# Nanobody designs against a nuclear transport factor 2 family protein

Target, a nuclear transport factor 2 family protein from unclassified Aureispira: MNTKEFALKWIKSWNSHDLEDILNHYSEDIEITTPMIKLAGGINTGTLKGKTAVAAYWKKALEKIPDLHFELLEITESVHSIALYYKSVMNKKSIEVMFFNKEGKVNKVIAHYTS

Starting nanobody, numbered sequentially along the chain: QVQLVESGGGLVQAGGSLRLSCAASGRTSSLAMVGWFRQAQGKEREFVATILLRVGSTYYTNSVKGRFTISRDDATNTVYLQMNSLKPEDTAIYYCAADPDLFFGVFGSERVYDYWGQGTQVTVSS

Predicted structure:
């Protein structure tokens, strides 16, 4: 896998606001852990499980943030994962650690944000 | 549905204090955040403060830090904005806003809030 090419496509997908294109990076059994879900309540672990739940969450986000734009700052690699460092919304910076399955789809994400 | 009703606005001299209330009714248990926005005459509505209801975290626009405090009373489903050391530039219509979700840490854009009150006028005389 070309990790830089993946990261650029991932950023492009989000900046195009194309939910289907975004979701194509992910497996059906995707698990996303983010402080944003824990802070919003309802799910104590901060983890969304399954592509259907993630799609519903991101659909709302895209509808409410029509000017959403990410800027890639850096990428690092490990054996079966990458970490994307990027400028998110509201000038916050995020590190997303993404794990890949055998088909090259993201099946686990741990998101970090500057406080 | 959620309904929000602001109260506590009025006329106050510079240096004075006011406490705004936002009473929420309806399906309030689903709310993740409640915030305050304000709109001065001839200006765009701007973010003032928000509280994340589940964890109690609070956030403020820079111009009100140290002067304004957002708090809540879960027993009455009411969020307060305590405004101290008021300045003429704080003169505005203050709106309470709420939403059941938090996306990418965004709480300072009016577009992320589905529910809004009708506003209460705050006028600070010099």
């Amino acid at each position: 896998m070309n990790t830089k090419e993946f990261a650029l496509k991932w950023i492009k997908s989000w900046n195009s606001h194309d939910l289907e294109d975004i979701l194509n990076h992910y497996s059906e059994d995707i698990e996303i852990t983010t402080p944003m879900i824990k802070l919003a309540g309802g799910i104590n672990t901060g983890t969304l499980k399954g592509k259907t739940a993630v799609a519903a969450y991101w659909k709302k986000a895209l509808e409410k943030i029509p000017d959403l734009h990410f800027e890639l700052l850096e990428i690092t690699e490990s054996v079966h994962s990458i970490a994307l460092y990027y400028k998110s919304v509201m000038n916050k910076k995020s590190i997303e650690v993404m794990f890949f399955n055998k088909e090259g789809k993201v099946n686990k994400v741990i998101a970090h944000y500057t406080s | 549905q959620v309904q929000l009703v602001e109260s506590g606005g009025g006329l106050v001299q510079a240096g004075g204090s006011l406490r705004l209330s936002c009473a929420a009714s309806g399906r309030t248990s689903s709310l993740a955040m409640v915030g305050w926005f304000r709109q001065a005459q001839g200006k765009e509505r701007e973010f003032v403060a928000t509280i994340l209801l589940r964890v109690g975290s609070t956030y403020y626009t820079n111009s009100v830090k140290g002067r304004f405090t957002i708090s809540r009373d879960d027993a009455t489903n009411t969020v307060y904005l305590q405004m101290n050391s008021l300045k003429p530039e704080d003169t505005a219509i203050y709106y309470c806003a709420a939403d059941p979700d938090l996306f990418f840490g965004v709480f300072g854009s009016e577009r992320v809030y589905d529910y809004w009150g009708q506003g209460t006028q705050v006028t600070v005389s010099s």

All structures and binding changes here were computed predictions, not laboratory measurements.

1. The swap of L to F at position 52, in CDR2, was classed as strongly affinity-reducing in the prediction. L52 had no stable contact with the target, yet with F52 the nanobody could not be placed reliably. The larger ring may have disturbed the loop's own packing.

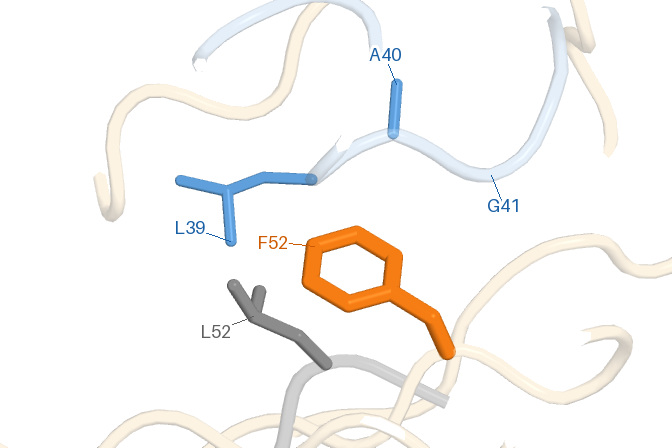
L to F at position 52, with the old side chain in gray, the new one in orange and target L39, A40 and G41 in blue. Throughout, dashed lines are the polar contacts of just the one model drawn; some don't hold up in repeat predictions, and the text doesn't count them.

2. The takeaway for R to Y at position 111, in CDR3, was that predicted binding deteriorated sharply. R111 had rested against target P66, and the variant had no dependable binding arrangement. A rigid ring perhaps fitted this target loop less well than a flexible, charged chain.

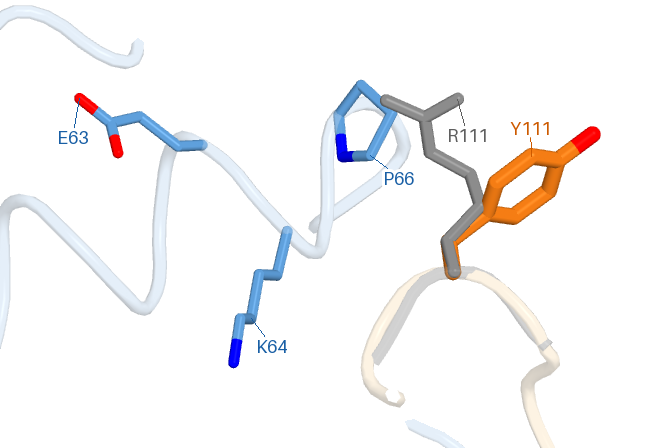
R to Y at position 111, overlaid on the earlier pose, with target E63, K64 and P66.

3. With L to V at position 52 and R to Q at position 54, both in CDR2, the current lead remained by far the better predicted binder. R54 had lain against target G41, while L52 had no regular partner. No convincing complex emerged, and this design alone could not separate the swaps.

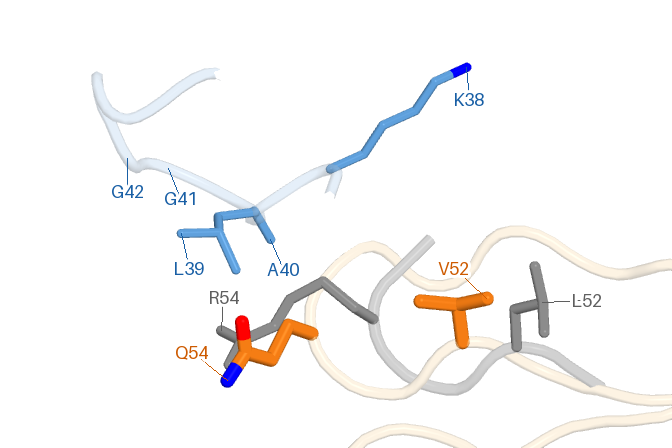
L to V at position 52 and R to Q at position 54, with target K38 through G42.

4. With D to E at position 101, in CDR3, the nanobody was expected to bind about as well as before. Both acids formed a salt bridge with target K60, so the extra length apparently mattered little. The swap was not kept.

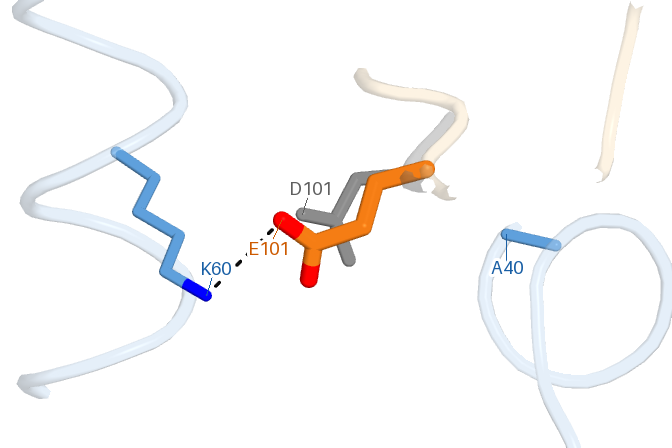
D to E at position 101, with target A40 and K60.

5. On its own, L to V at position 52 was predicted to be strongly affinity-reducing, enough to account for design 3. The bound position was again uncertain. Since larger and smaller side chains both fared badly where leucine had no steady target contact, leucine may have supported the shape of CDR2.

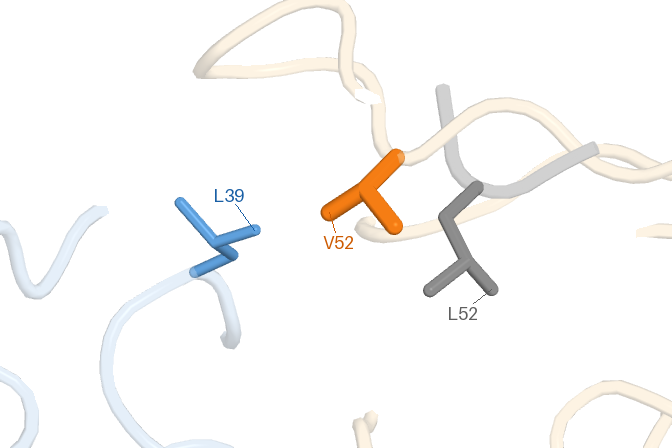
L to V at position 52, with target L39.

6. For R to G at position 54, L to V at position 102 and V to L at position 112, predicted binding improved, and this design became the current lead. In CDR2, position 54 traded contact with target G41 for a backbone hydrogen bond to target N44. In CDR3, V102 let go of target L39 but still touched target M36 and kept its backbone bond to target Y57. L112 retained the packing against target K64, added a backbone hydrogen bond to it and reached target I65, a plausible partner for a longer hydrophobic chain. Elsewhere, binder L31 bonded to target K38, binder V55 moved from target L39 to P35, and binder A32 and F104 lost target A40 and A61, respectively. No single swap could be credited.

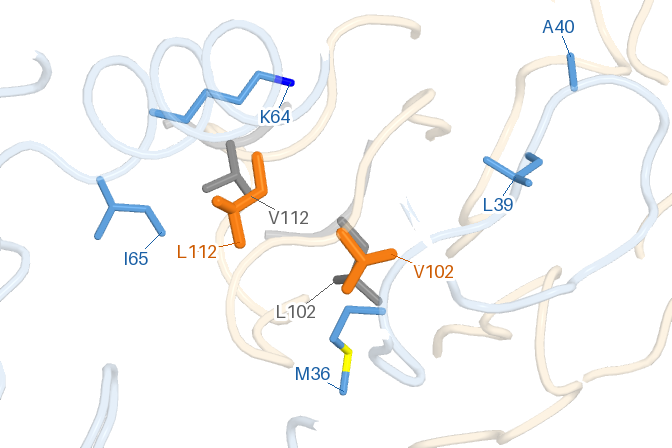
L to V at position 102 and V to L at position 112, with target M36, L39, A40, K64 and I65.

7. After M to V at position 33, in CDR1, the current lead was roughly matched in predicted binding and stayed in place. Neither side chain engaged the target consistently, and added packing between binder D101 and target K60 made no evident difference.

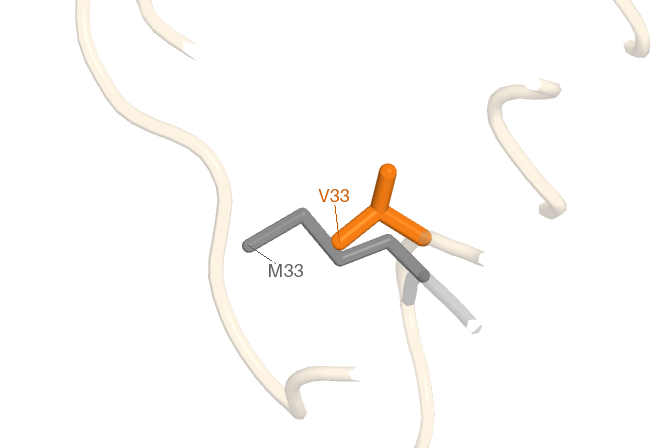
M to V at position 33, with no target residue near enough to draw.

8. With F to E at position 104, in CDR3, the nanobody was expected to bind far worse. F104 had nestled against target W14, L68 and F70, and the variant found no reliable placement. Putting a charge among these hydrophobic side chains would probably be costly, as would losing the ring.

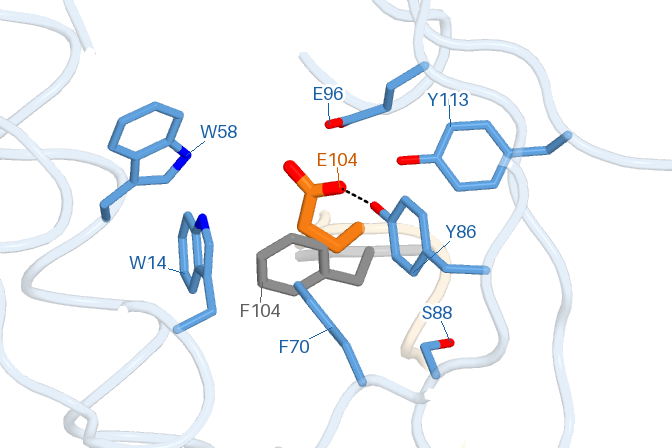
F to E at position 104, with target residues including W14, W58, F70 and Y113.

9. The pairing of M to V at position 33 with S to R at position 109 was predicted to be affinity-enhancing, and both entered the current lead. In CDR3, S109 had lacked a stable partner, whereas R109 formed a salt bridge with target D67 and lay against target M90. Binder R111 gained a hydrogen bond to the backbone of target E63, while binder V106 lost target M90. V33 still made no steady contact and had been neutral alone, so the long, positive arginine was the likely source of the gain.

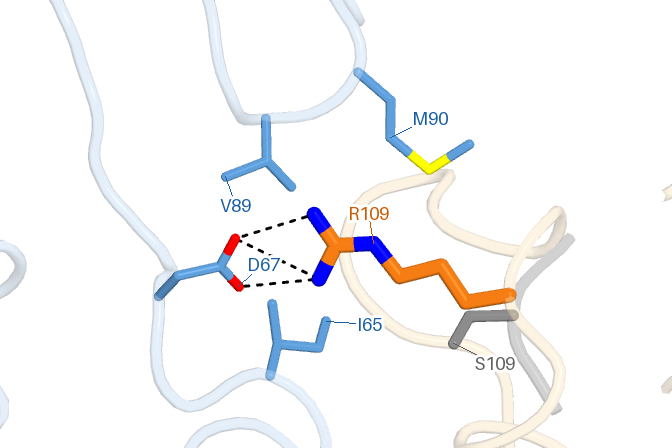
S to R at position 109, with target I65, D67, V89 and M90.

10. The takeaway for F to A at position 104 was a steep fall in predicted binding. The ring had contacted target W14, W58, A61, L68 and F70, and without it no trustworthy complex was modelled. Because alanine adds no charge, this result and design 8 together suggested that the pocket needed filling.

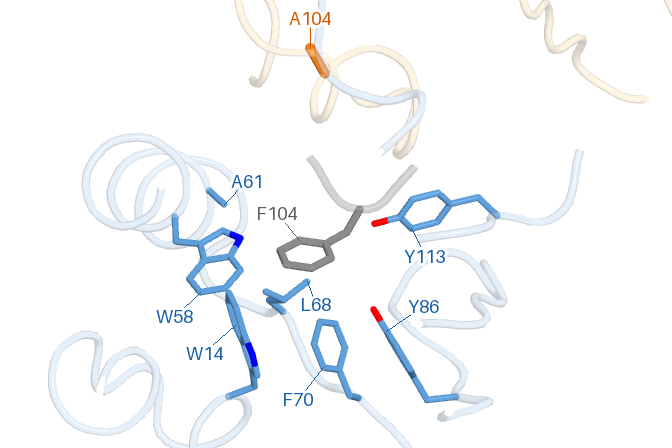
F to A at position 104, overlaid on the earlier pose, with target residues including W14, W58, L68 and F70.

11. Against G to R at position 54 plus F to V at position 103, the current lead was much the better predicted binder. G54 had only grazed target K38, while F103, in CDR3, had covered target Y57, K60 and A61. The variant's placement was unresolved. Valine may have been too small for that helix surface, but the restored arginine could also have contributed.

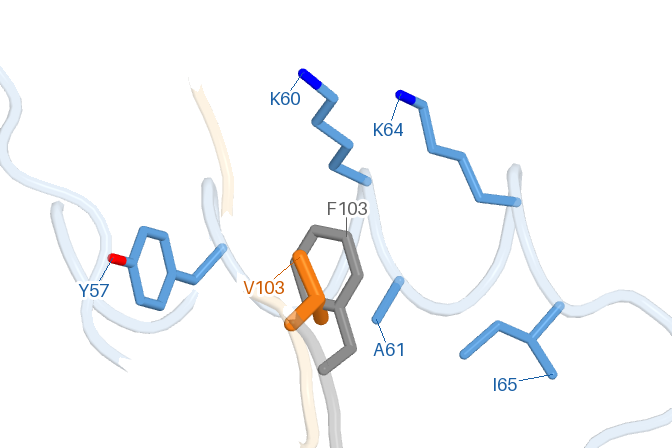
F to V at position 103, with target Y57, K60, A61, K64 and I65.

12. With G to E at position 108, in CDR3, the nanobody was expected to bind better, and it became the current lead. Glycine had merely brushed target M90; glutamate packed against it and formed a salt bridge with target K92. The backbone of binder G105 also bonded to that lysine, although binder L31 lost its bond to target K38. The new charge pair and packing plausibly outweighed that loss.

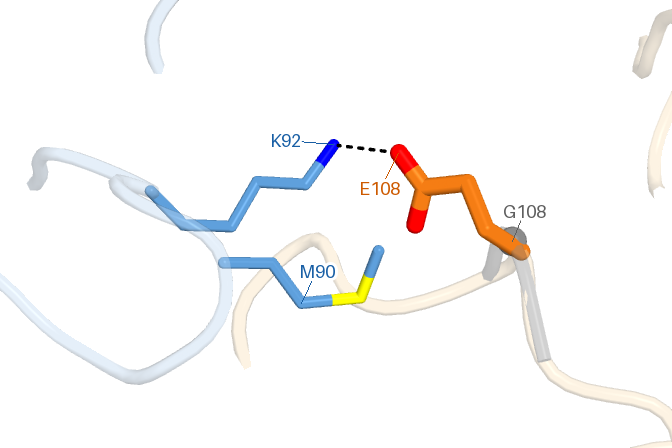
G to E at position 108, with target M90 and K92.

13. The swap of G to S at position 105, in CDR3, was classed as affinity-neutral in the prediction and was not kept. Serine preserved the backbone bond to target K92 and touched target M36 and Y113. Binder S29 bonded to target K38, and binder V106 met target V89. These extra contacts brought no clear benefit.

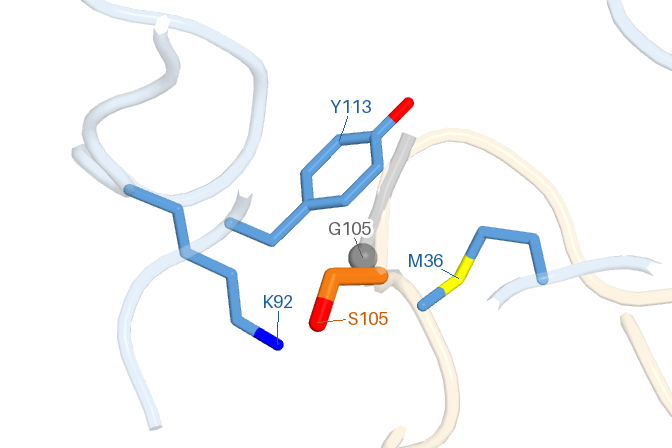
G to S at position 105, with target M36, K92 and Y113.

14. For D to I at position 99, in CDR3, predicted binding deteriorated greatly. Aspartate had formed a salt bridge with target K64, whereas isoleucine found no lasting partner. Binder L112 also lost its backbone bond to that lysine, and binder V106 slid from target I65 to V89 and M90. The acid probably helped hold the lysine where the rest of CDR3 could engage it.

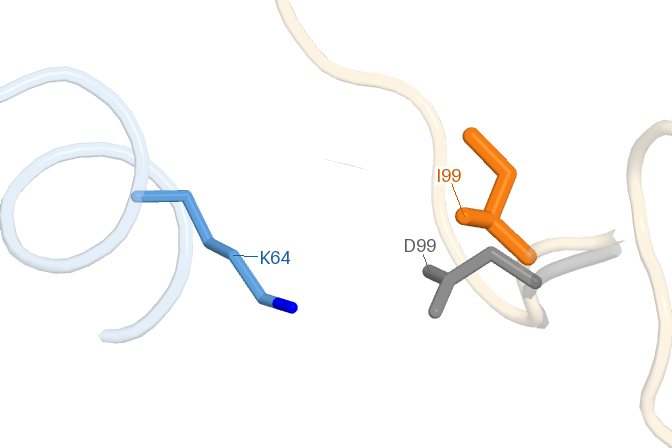
D to I at position 99, with target K64.

15. Given V to G at position 102, G to L at position 105 and R to N at position 109, the current lead stayed far ahead in predicted binding. V102 had engaged target M36 and Y57, G105 target K92, and R109 target D67 and M90. No credible bound arrangement remained. Lost packing, altered CDR3 flexibility or the missing charge could each have been responsible.

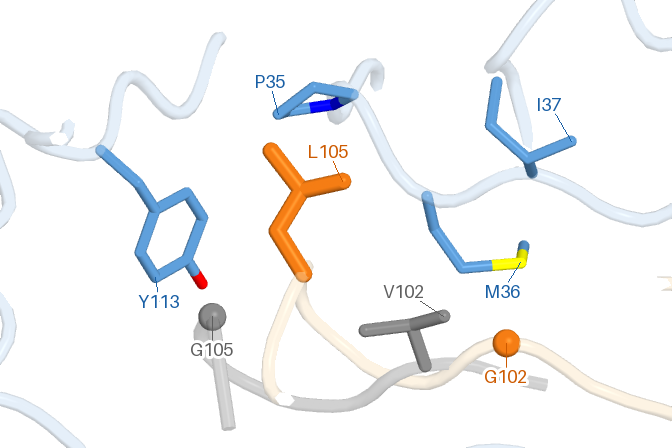
V to G at position 102 and G to L at position 105, with target P35, M36, I37 and Y113.

16. With D to E at position 101, now on the current lead, the nanobody was expected to bind about the same, and aspartate stayed. Glutamate kept the salt bridge to target K60 and packed against target Y57 and K60. Binder A32 reached target I37, and binder V102 formed a backbone-to-backbone bond with target M36. As in design 4, either acid seemed to serve.

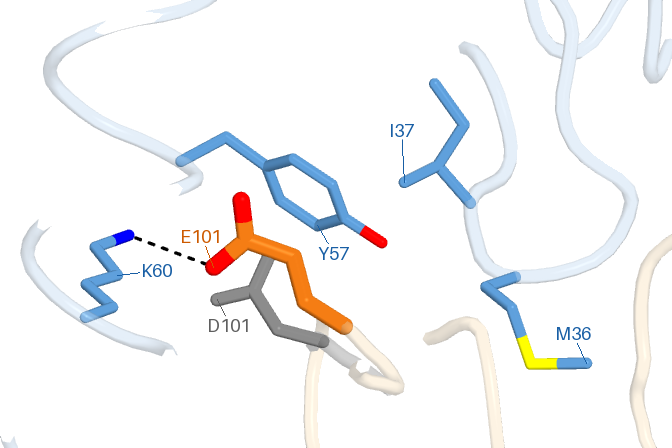
D to E at position 101, with target M36, I37, Y57 and K60.

17. The pairing of G to L at position 105 with R to D at position 109 was predicted to be strongly affinity-reducing. L105 kept the backbone bond to target K92 and added contacts with target M36 and Y113. D109 still touched target M90 but lost the salt bridge to target D67. The nanobody shifted, separating binder V55, Y59 and V106 from target P35, S115 and I65, respectively. Repulsion between the aspartates was a plausible cause, though crowding by leucine could not be excluded.

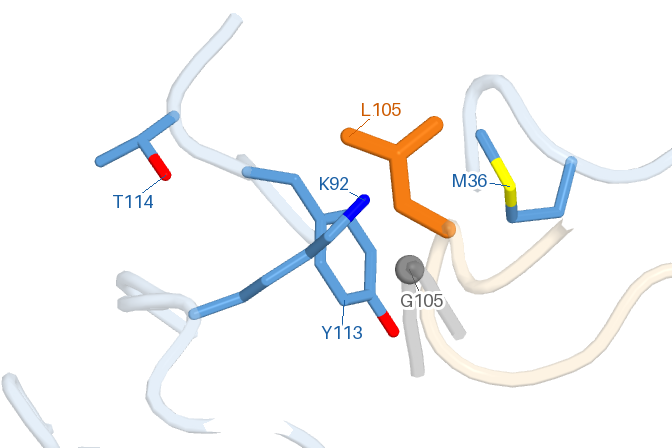
G to L at position 105, with target M36, K92, Y113 and T114.

The best overall was design 12, with a confidently modelled interface and far better predicted binding than the start. It carried M to V at position 33, R to G at position 54, L to V at position 102, G to E at position 108, S to R at position 109 and V to L at position 112.

Final sequence: QVQLVESGGGLVQAGGSLRLSCAASGRTSSLAVVGWFRQAQGKEREFVATILLGVGSTYYTNSVKGRFTISRDDATNTVYLQMNSLKPEDTAIYYCAADPDVFFGVFERERLYDYWGQGTQVTVSS

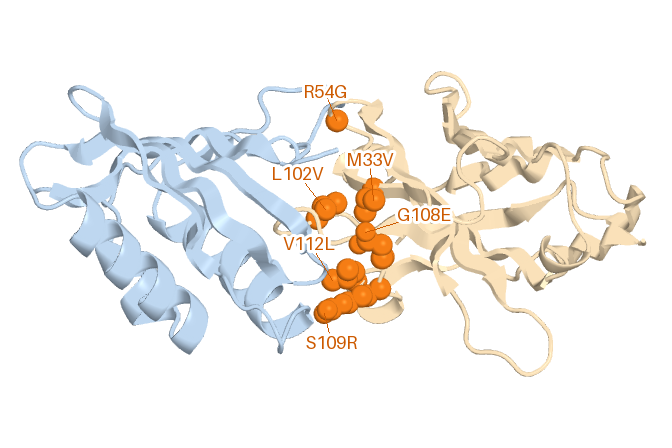
The final complex, with the target in pale blue, the binder in pale orange and side chains that differ from the start as orange spheres.

The predictions favored an interface carried by CDR3, with a hydrophobic center. A large aromatic at binder position 104 filled the pocket lined by target W14, L68 and F70, while binder F103 covered the neighboring helix. Aliphatic side chains met target M36 from position 102 and target I65 from positions 106 and 112, though their individual contributions were not isolated.

Around that center, the predictions favored complementary charges: acids at binder positions 99 and 114 for target K64, either acid at 101 for target K60, glutamate at 108 for target K92 and arginine at 109 for target D67. They disfavored shrinking or charging binder F104, replacing D99 with isoleucine, placing tyrosine at 111, and exchanging L52 for phenylalanine or valine, despite its lack of steady target contact. Designs combining leucine at 105 with loss of binder R109 also fared badly, and added contacts alone did not ensure better predicted binding.